# Side chains at the interface of a minibinder and a fimbrial protein

The starting design was a 63-residue minibinder that paired one of its strands with a strand of its target, a fimbrial protein from Enterobacterales. All structures and binding changes described here were computed, not measured.

Target sequence: MSDDDTQKKIYLSGLRFSSIETLGRSDMQPFKLDIMDCSTMALNKTIKITLNTQNIETHNGINYLKTTGESNVLLALTDSRGKELELNTTIDVSTVTESGKGSVNTLLFGVYAQKPFSTRLKTGGFSSTVTFNLDYQ

Starting design: MSEIEELPEVRFKEGIARLYRYEDNGKLYFNAFVLYNSGEYTFKRFDNEREFERFVRELERRR

Structure prediction before any mutation:
């Protein structure tokens, strides 16, 4: 065994049940939204999003996504630093820095799994969906 | 903190899927984070490799 075998992997969070059960939540897993071919008229404008869903549970001021499937975990959507996002309301997330054909403006977000508050944690697969709506100002 | 493996992404007609594999207490799990052109973003977890592979093959058929 050699020290050359110590190459680091880039850690992308898993939504691990072991962490949910012991710590109350998983680590954040990052995800991104690429906005392609943004209009030249939008350059330098604020990118605003609304995260739309009716399947929410609110606890202590945080809006969680409900899931379907064998598991009953909740999901929290966050900014790239782990701060929970408001749902169903418009928030500012970034500024358009590239515009025109071939441009890409990348938005970075996070998601973590939360232990249910009123029921026992159940393991298994799950699914949840949110709709991103974009606007520029 | 936890080690996960990013699998090759799948670009399909209606969107893009980012795929992950990880271990939790000795069992393998898979995540599929799927962004659709419609603006929908789906967060899925699979605890069955066969179900995950079937899901991926269905997306690949939509290329």
């Amino acid at each position: 065994m050699s020290d050359d075998d110590t190459q680091k992997k880039i850690y992308l969070s898993g939504l691990r049940f072991s962490s949910i059960e012991t710590l109350g939540r998983s680590d954040m897993q990052p995800f991104k939204l690429d906005i392609m071919d943004c209009s030249t008229m939008a350059l330098n404008k604020t990118i605003k999003i609304t995260l739309n869903t009716q399947n929410i549970e609110t606890h202590n001021g945080i809006n969680y996504l409900k899931t379907t499937g064998e598991s009953n975990v909740l999901l929290a959507l966050t900014d790239s630093r782990g701060k929970e996002l408001e749902l169903n309301t418009t928030i500012d997330v970034s500024t358009v820095t590239e515009s025109g054909k071939g441009s890409v403006n990348t938005l970075l977000f996070g998601v973590y799994a939360q232990k249910p508050f009123s029921t026992r944690l159940k393991t298994g697969g799950f699914s949840s969906t949110v709709t991103f709506n974009l606007d520029y100002q | 903190m936890s080690e996960i493996e990013e699998l090759p992404e799948v670009r399909f007609k209606e969107g893009i899927a980012r795929l992950y594999r990880y271990e939790d207490n000795g069992k393998l799990y898979f995540n599929a984070f799927v962004l659709y052109n419609s603006g929908e973003y789906t967060f899925k977890r699979f605890d069955n490799e066969r179900e995950f592979e079937r899901f991926v093959r269905e997306l690949e058929r939509r290329r």

Along the binder's fourth strand, G39, Y41, F43 and R45 made backbone hydrogen bonds with target F132, V130, S128 and F126, respectively. Binder F33, Y41 and F43 covered a hydrophobic patch around target F31, while the binder's second strand lay against the target loop from L12 to R16.

## The target loop and the paired strand

The first variant combined Y22F and R45P. Binder Y22 had touched target G14 and R16, while R45 had rested on target F17 and F126 and bonded to the backbone of L15 and F126. Together, the edits were expected to hurt binding severely, and no reliable pose emerged. Proline lacks the backbone NH used in strand pairing, making it a plausible cause.

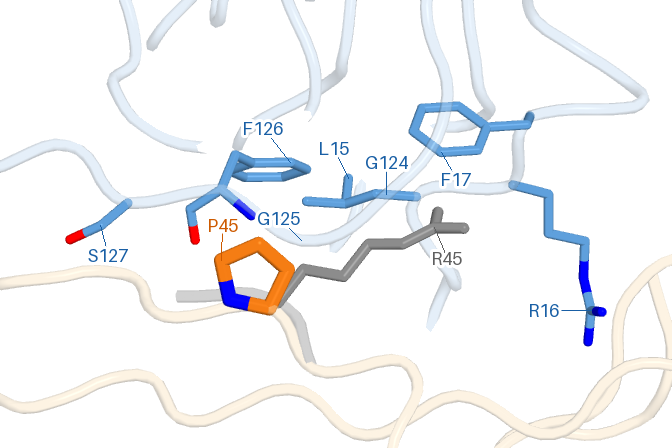
R45P overlaid on the earlier pose near target L15, F17 and F126, with the old side chain gray, the new one orange and target residues blue. Here and below, any dashes link polar atoms that lie close in one sampled model; the description keeps to bonds found in a majority of the models.

Y20Q replaced a binder ring that lay against target L12. This edit was expected to hurt badly. Glutamine bonded to the backbone of target G14, and binder Y29 reached target F17, but binder R18 and E23 lost their contacts with target K32 and R16. The ring may have helped seat the second strand.

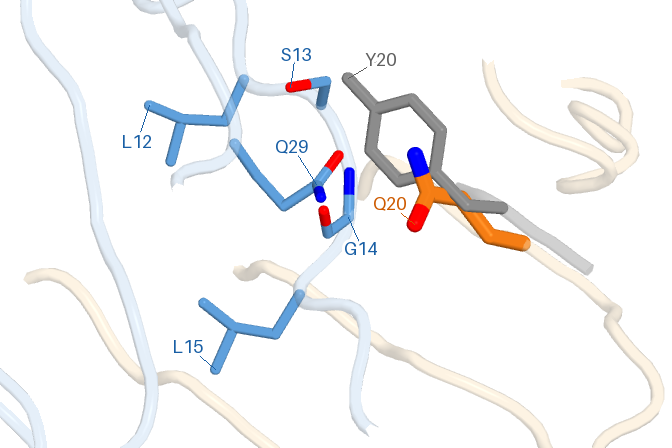
Y20Q beside target L12, S13 and G14.

Next came F33Q with K44V. Binder F33 had touched target Q29, F31 and V111, and K44 had touched target S127. The pair was expected to hurt. Q33 kept target F31 and bonded to the P30 backbone but lost Q29 and V111, while V44 only grazed the target. Reduced hydrophobic cover was a possible cause, though the edits' effects could not be separated.

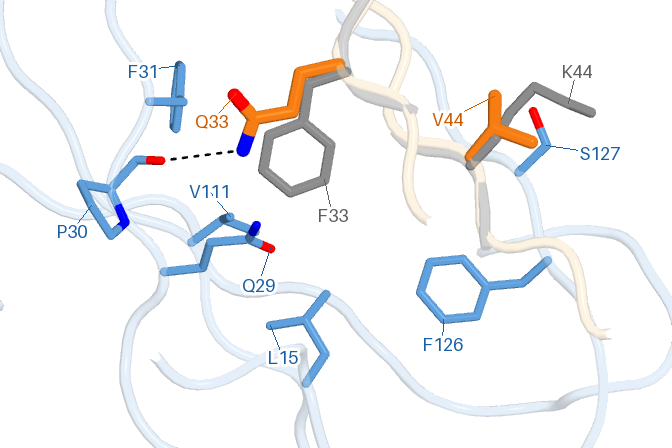
F33Q and K44V with target P30, F31, V111 and S127.

I4N and E40Q changed a binder loop residue touching target L12 and S13 and a strand residue touching target T129. The combination was expected to help, and it became the best design so far. N4 kept target L12 and added a hydrogen bond to R16, while Q40 stayed on target T129. Either the new bond or the removed charge could have contributed.

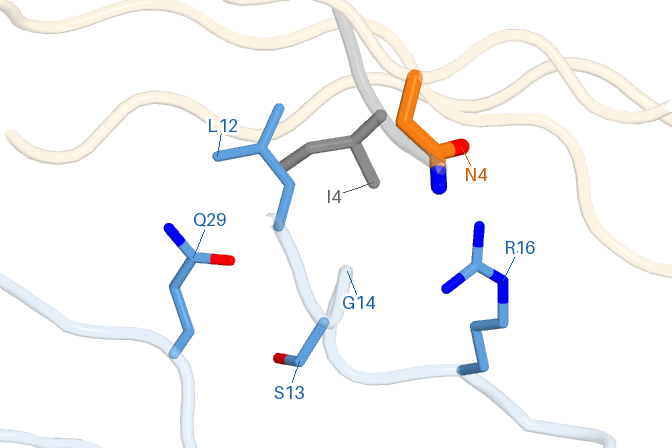
I4N near target L12, S13 and R16.

## The hydrophobic patch

F43Y added a hydroxyl to the binder ring nestled among target F31, L75, L77 and V111. It was expected to hurt greatly, and the binder could not be placed with confidence. This nonpolar site probably offered the hydroxyl neither room nor a bonding partner.

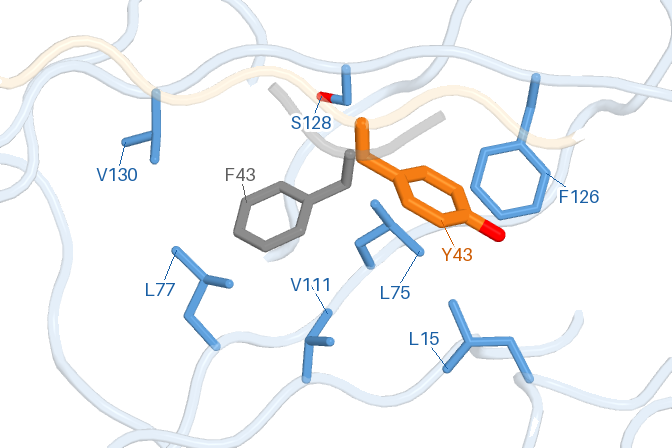
F43Y overlaid on the earlier pose among target L75, L77 and V111.

F33E put an acid where the binder's ring now touched target L15, Q29, F31 and V111. Predicted binding was badly hurt, with no dependable pose. Burying a charge among mostly nonpolar groups is costly, which likely explains the result.

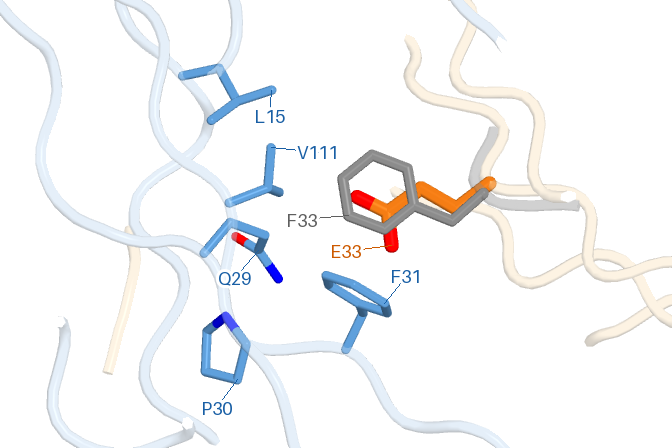
F33E overlaid on the earlier pose near target Q29, F31 and V111.

R18I was paired with Y41K. Binder R18 had formed a salt bridge with target D34, and Y41 had lain against target F31, K32 and F132. These edits were expected to hurt severely and left the pose uncertain. Losing the salt bridge, the aromatic packing or both could have been responsible.

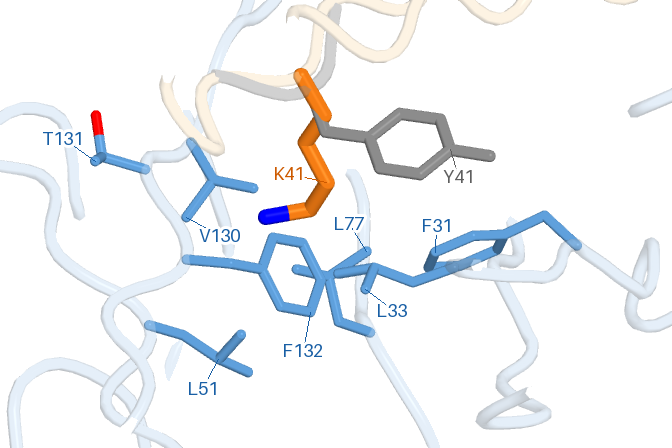
Y41K overlaid on the earlier pose near target F31, V130 and F132.

## The second strand and the flanks of the patch

Y22F, now alone, removed the hydroxyl from a binder residue that touched target L12, S13 and G14 and hydrogen-bonded to Q29. The edit was expected to help and was carried forward. F22 retained only target G14, while binder N31 gained a bond to that glycine's backbone, perhaps reflecting a better fit against the loop. This also pointed to proline as the first variant's problem.

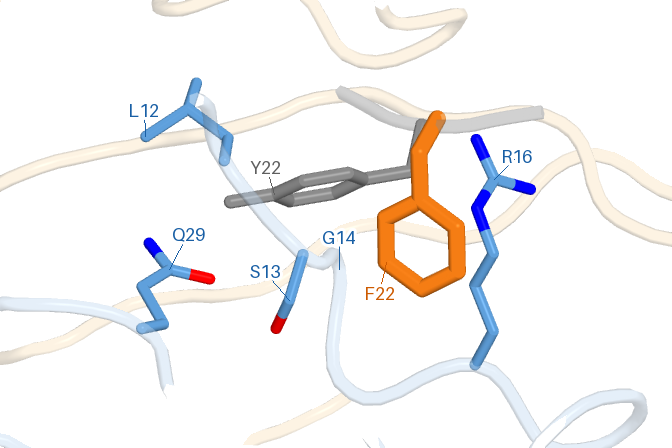
Y22F beside target L12, G14 and Q29.

L35F and T42Q enlarged two binder residues, one resting on target L33 and the other hydrogen-bonded to target T129. The expectation was that they would hurt greatly. No convincing complex emerged, and either larger side chain may have crowded the interface.

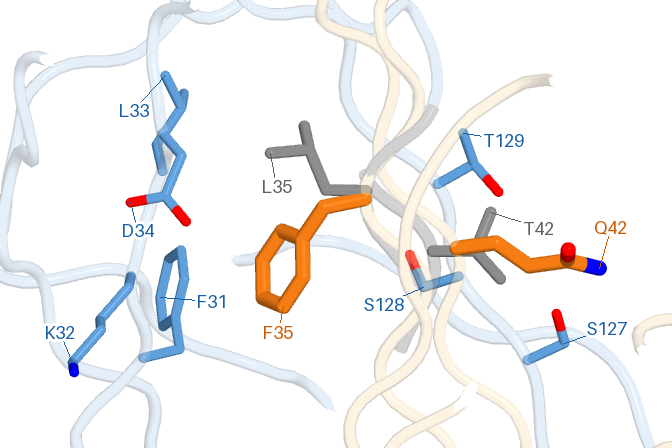
L35F and T42Q overlaid on the earlier pose near target L33 and T129.

R18E reversed a binder charge paired with target D34, while R45K altered a residue touching target L15, F17, G125 and F126 and bonding to the G14 and L15 backbone. This variant was expected to hurt binding badly, and its placement was unresolved. Repulsion from target D34 was plausible, but lysine may also have contributed.

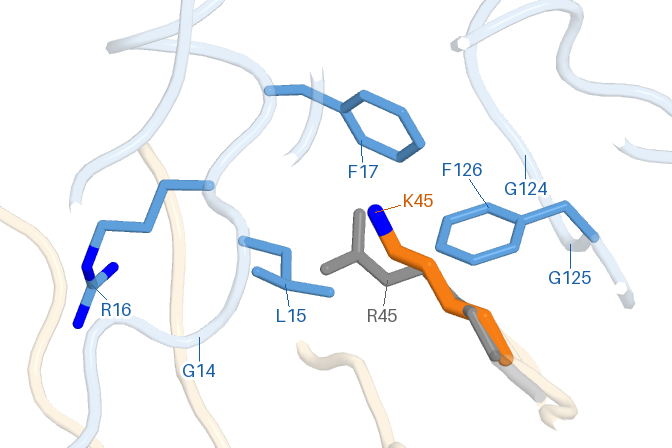
R45K overlaid on the earlier pose near target L15, F17 and F126.

E23D shortened a binder residue whose backbone bonded to target R16. It was expected to hurt severely. D23 made no lasting contact, binder R18 lost target K32 and D34, and binder Y29 lost target F17. Binder F22 and K44 gained contacts, suggesting a shift that spread well beyond the edit.

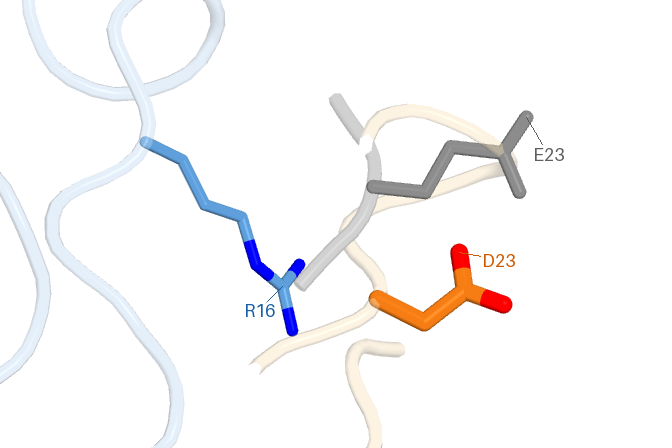
E23D with target R16.

N4I restored the original isoleucine, alongside R45Q. Binder N4 had bonded to target L12, S13 and R16, while R45 had spanned the target loop and F126. The pair was expected to help, giving a new best design so far. I4 only brushed the target, and Q45 kept its bonds to the target L15 and F126 backbones but packed against F126 alone. Contacts also disappeared elsewhere, so they did not explain the gain.

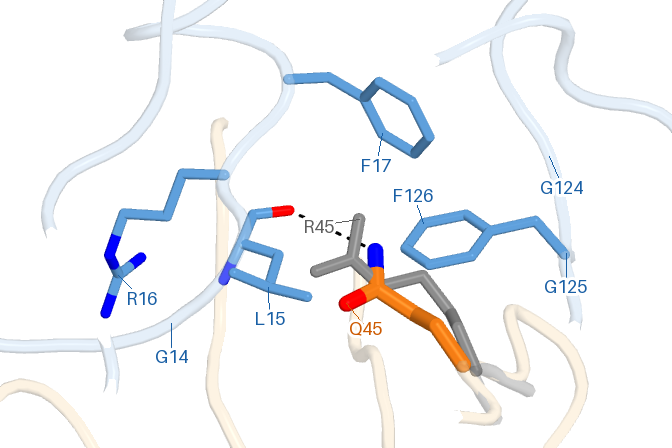
R45Q near target L15, F17 and F126.

## The fourth strand and the binder's N-terminal loop

R18T came with F43Y. Binder R18 had contacted target K32 and D34, and F43 had sat against target F31, L77 and V111. The edits were expected to hurt greatly, and no trustworthy pose resulted. F43Y had done the same alone, so little could be learned about threonine.

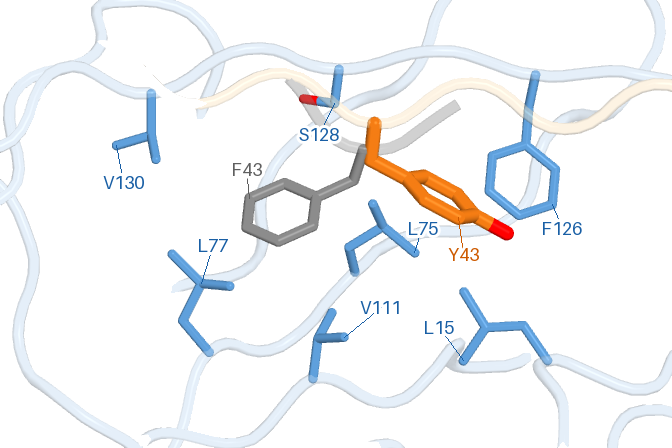
F43Y overlaid on the earlier pose near target L77, V111 and S128.

F43L offered target F31, L77 and V111 a smaller hydrophobic side chain in place of the ring. This was expected to hurt. Leucine kept the backbone bond to target S128 and touched L75 and V111, but lost F31 and L77. It probably filled the site less completely.

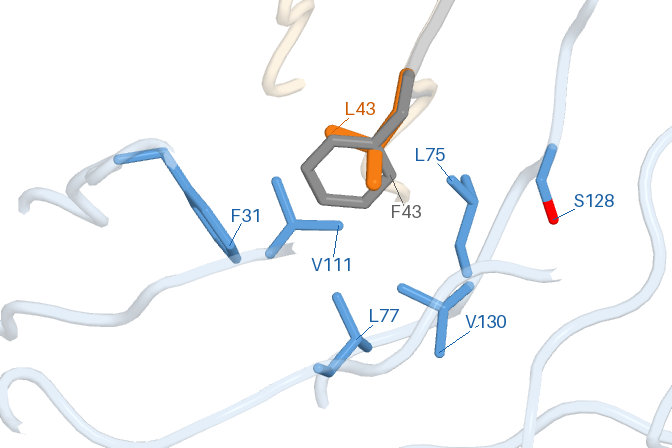
F43L among target F31, L75, L77 and V111.

L35F and Q45P changed the binder residues that touched target L33 and bonded to target L15 and F126, respectively. Binding was expected to be badly hurt, and the pose was uncertain. Proline probably interrupted strand pairing, although L35F had also appeared in an earlier unfavorable pair.

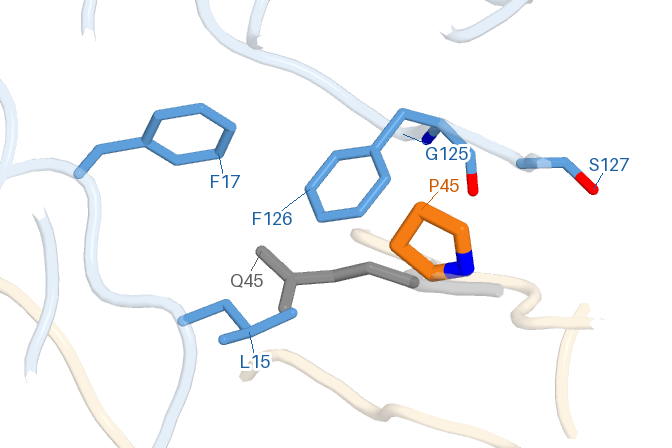
Q45P overlaid on the earlier pose near target L15 and F126.

Y41T and F43Q removed two binder rings that together covered target F31, K32, L77, V111 and F132. They were expected to hurt severely, with no reliable placement. The smaller polar side chains likely could not replace that much nonpolar surface.

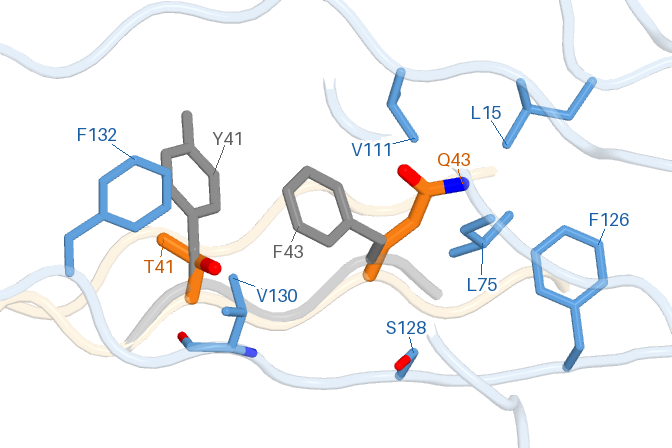
Y41T and F43Q overlaid on the earlier pose near target V111, V130 and F132.

E3Q neutralized a binder loop residue whose backbone bonded to target R16. It was expected to make little difference and was not kept. Q3 only skimmed target R16, suggesting that neither the charge nor that bond mattered much.

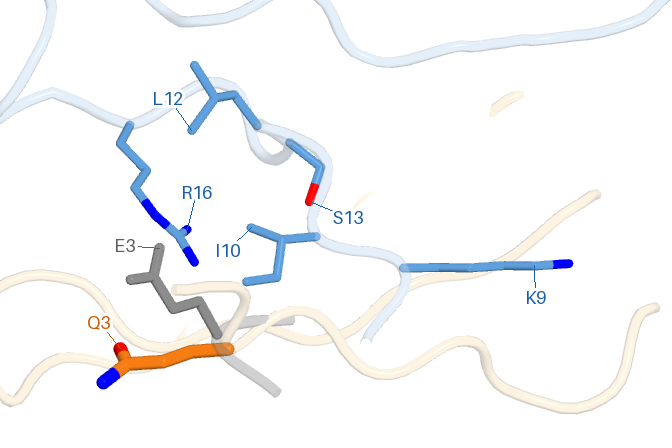
E3Q near target K9 and R16.

F43Q alone placed an amide where the binder's ring met target F31, L77 and V111. The edit was expected to hurt greatly, and no clear pose emerged. As with tyrosine, a polar group seemed poorly suited to this site.

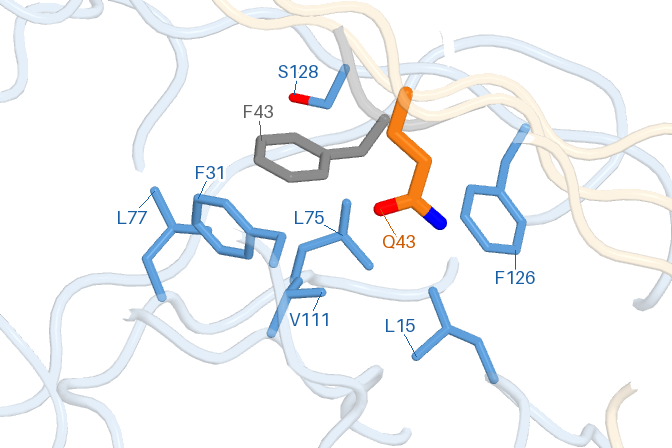
F43Q overlaid on the earlier pose among target F31, L77 and V111.

## The interface as a whole

The best design overall carried Y22F, E40Q and R45Q, with position 4 back at isoleucine. Together, these edits were expected to help binding greatly relative to the start, and the interface was predicted with confidence.

Final design: MSEIEELPEVRFKEGIARLYRFEDNGKLYFNAFVLYNSGQYTFKQFDNEREFERFVRELERRR

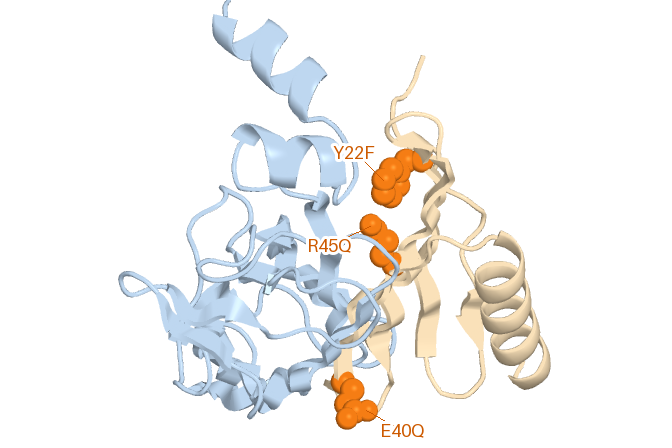
The whole final complex, with the target pale blue, the binder pale orange and side chains that differ from the start as orange spheres.

The predictions favored a binder that paired with the target's strand through the backbone at positions 39, 41, 43 and 45 and covered the neighboring hydrophobic patch with rings. Phenylalanine outperformed leucine, tyrosine and glutamine at binder position 43. The results also supported keeping F33 and, from paired edits only, Y41.

Against the target loop, they favored binder Y20, F22 and E23. Evidence for glutamine at binder positions 40 and 45, for compact L35 and T42, and for R18 opposite target D34 was less direct, since none was changed alone. The predictions argued against polar or charged replacements at binder positions 33 and 43, a shorter acid at 23 and, most likely, proline in the paired strand.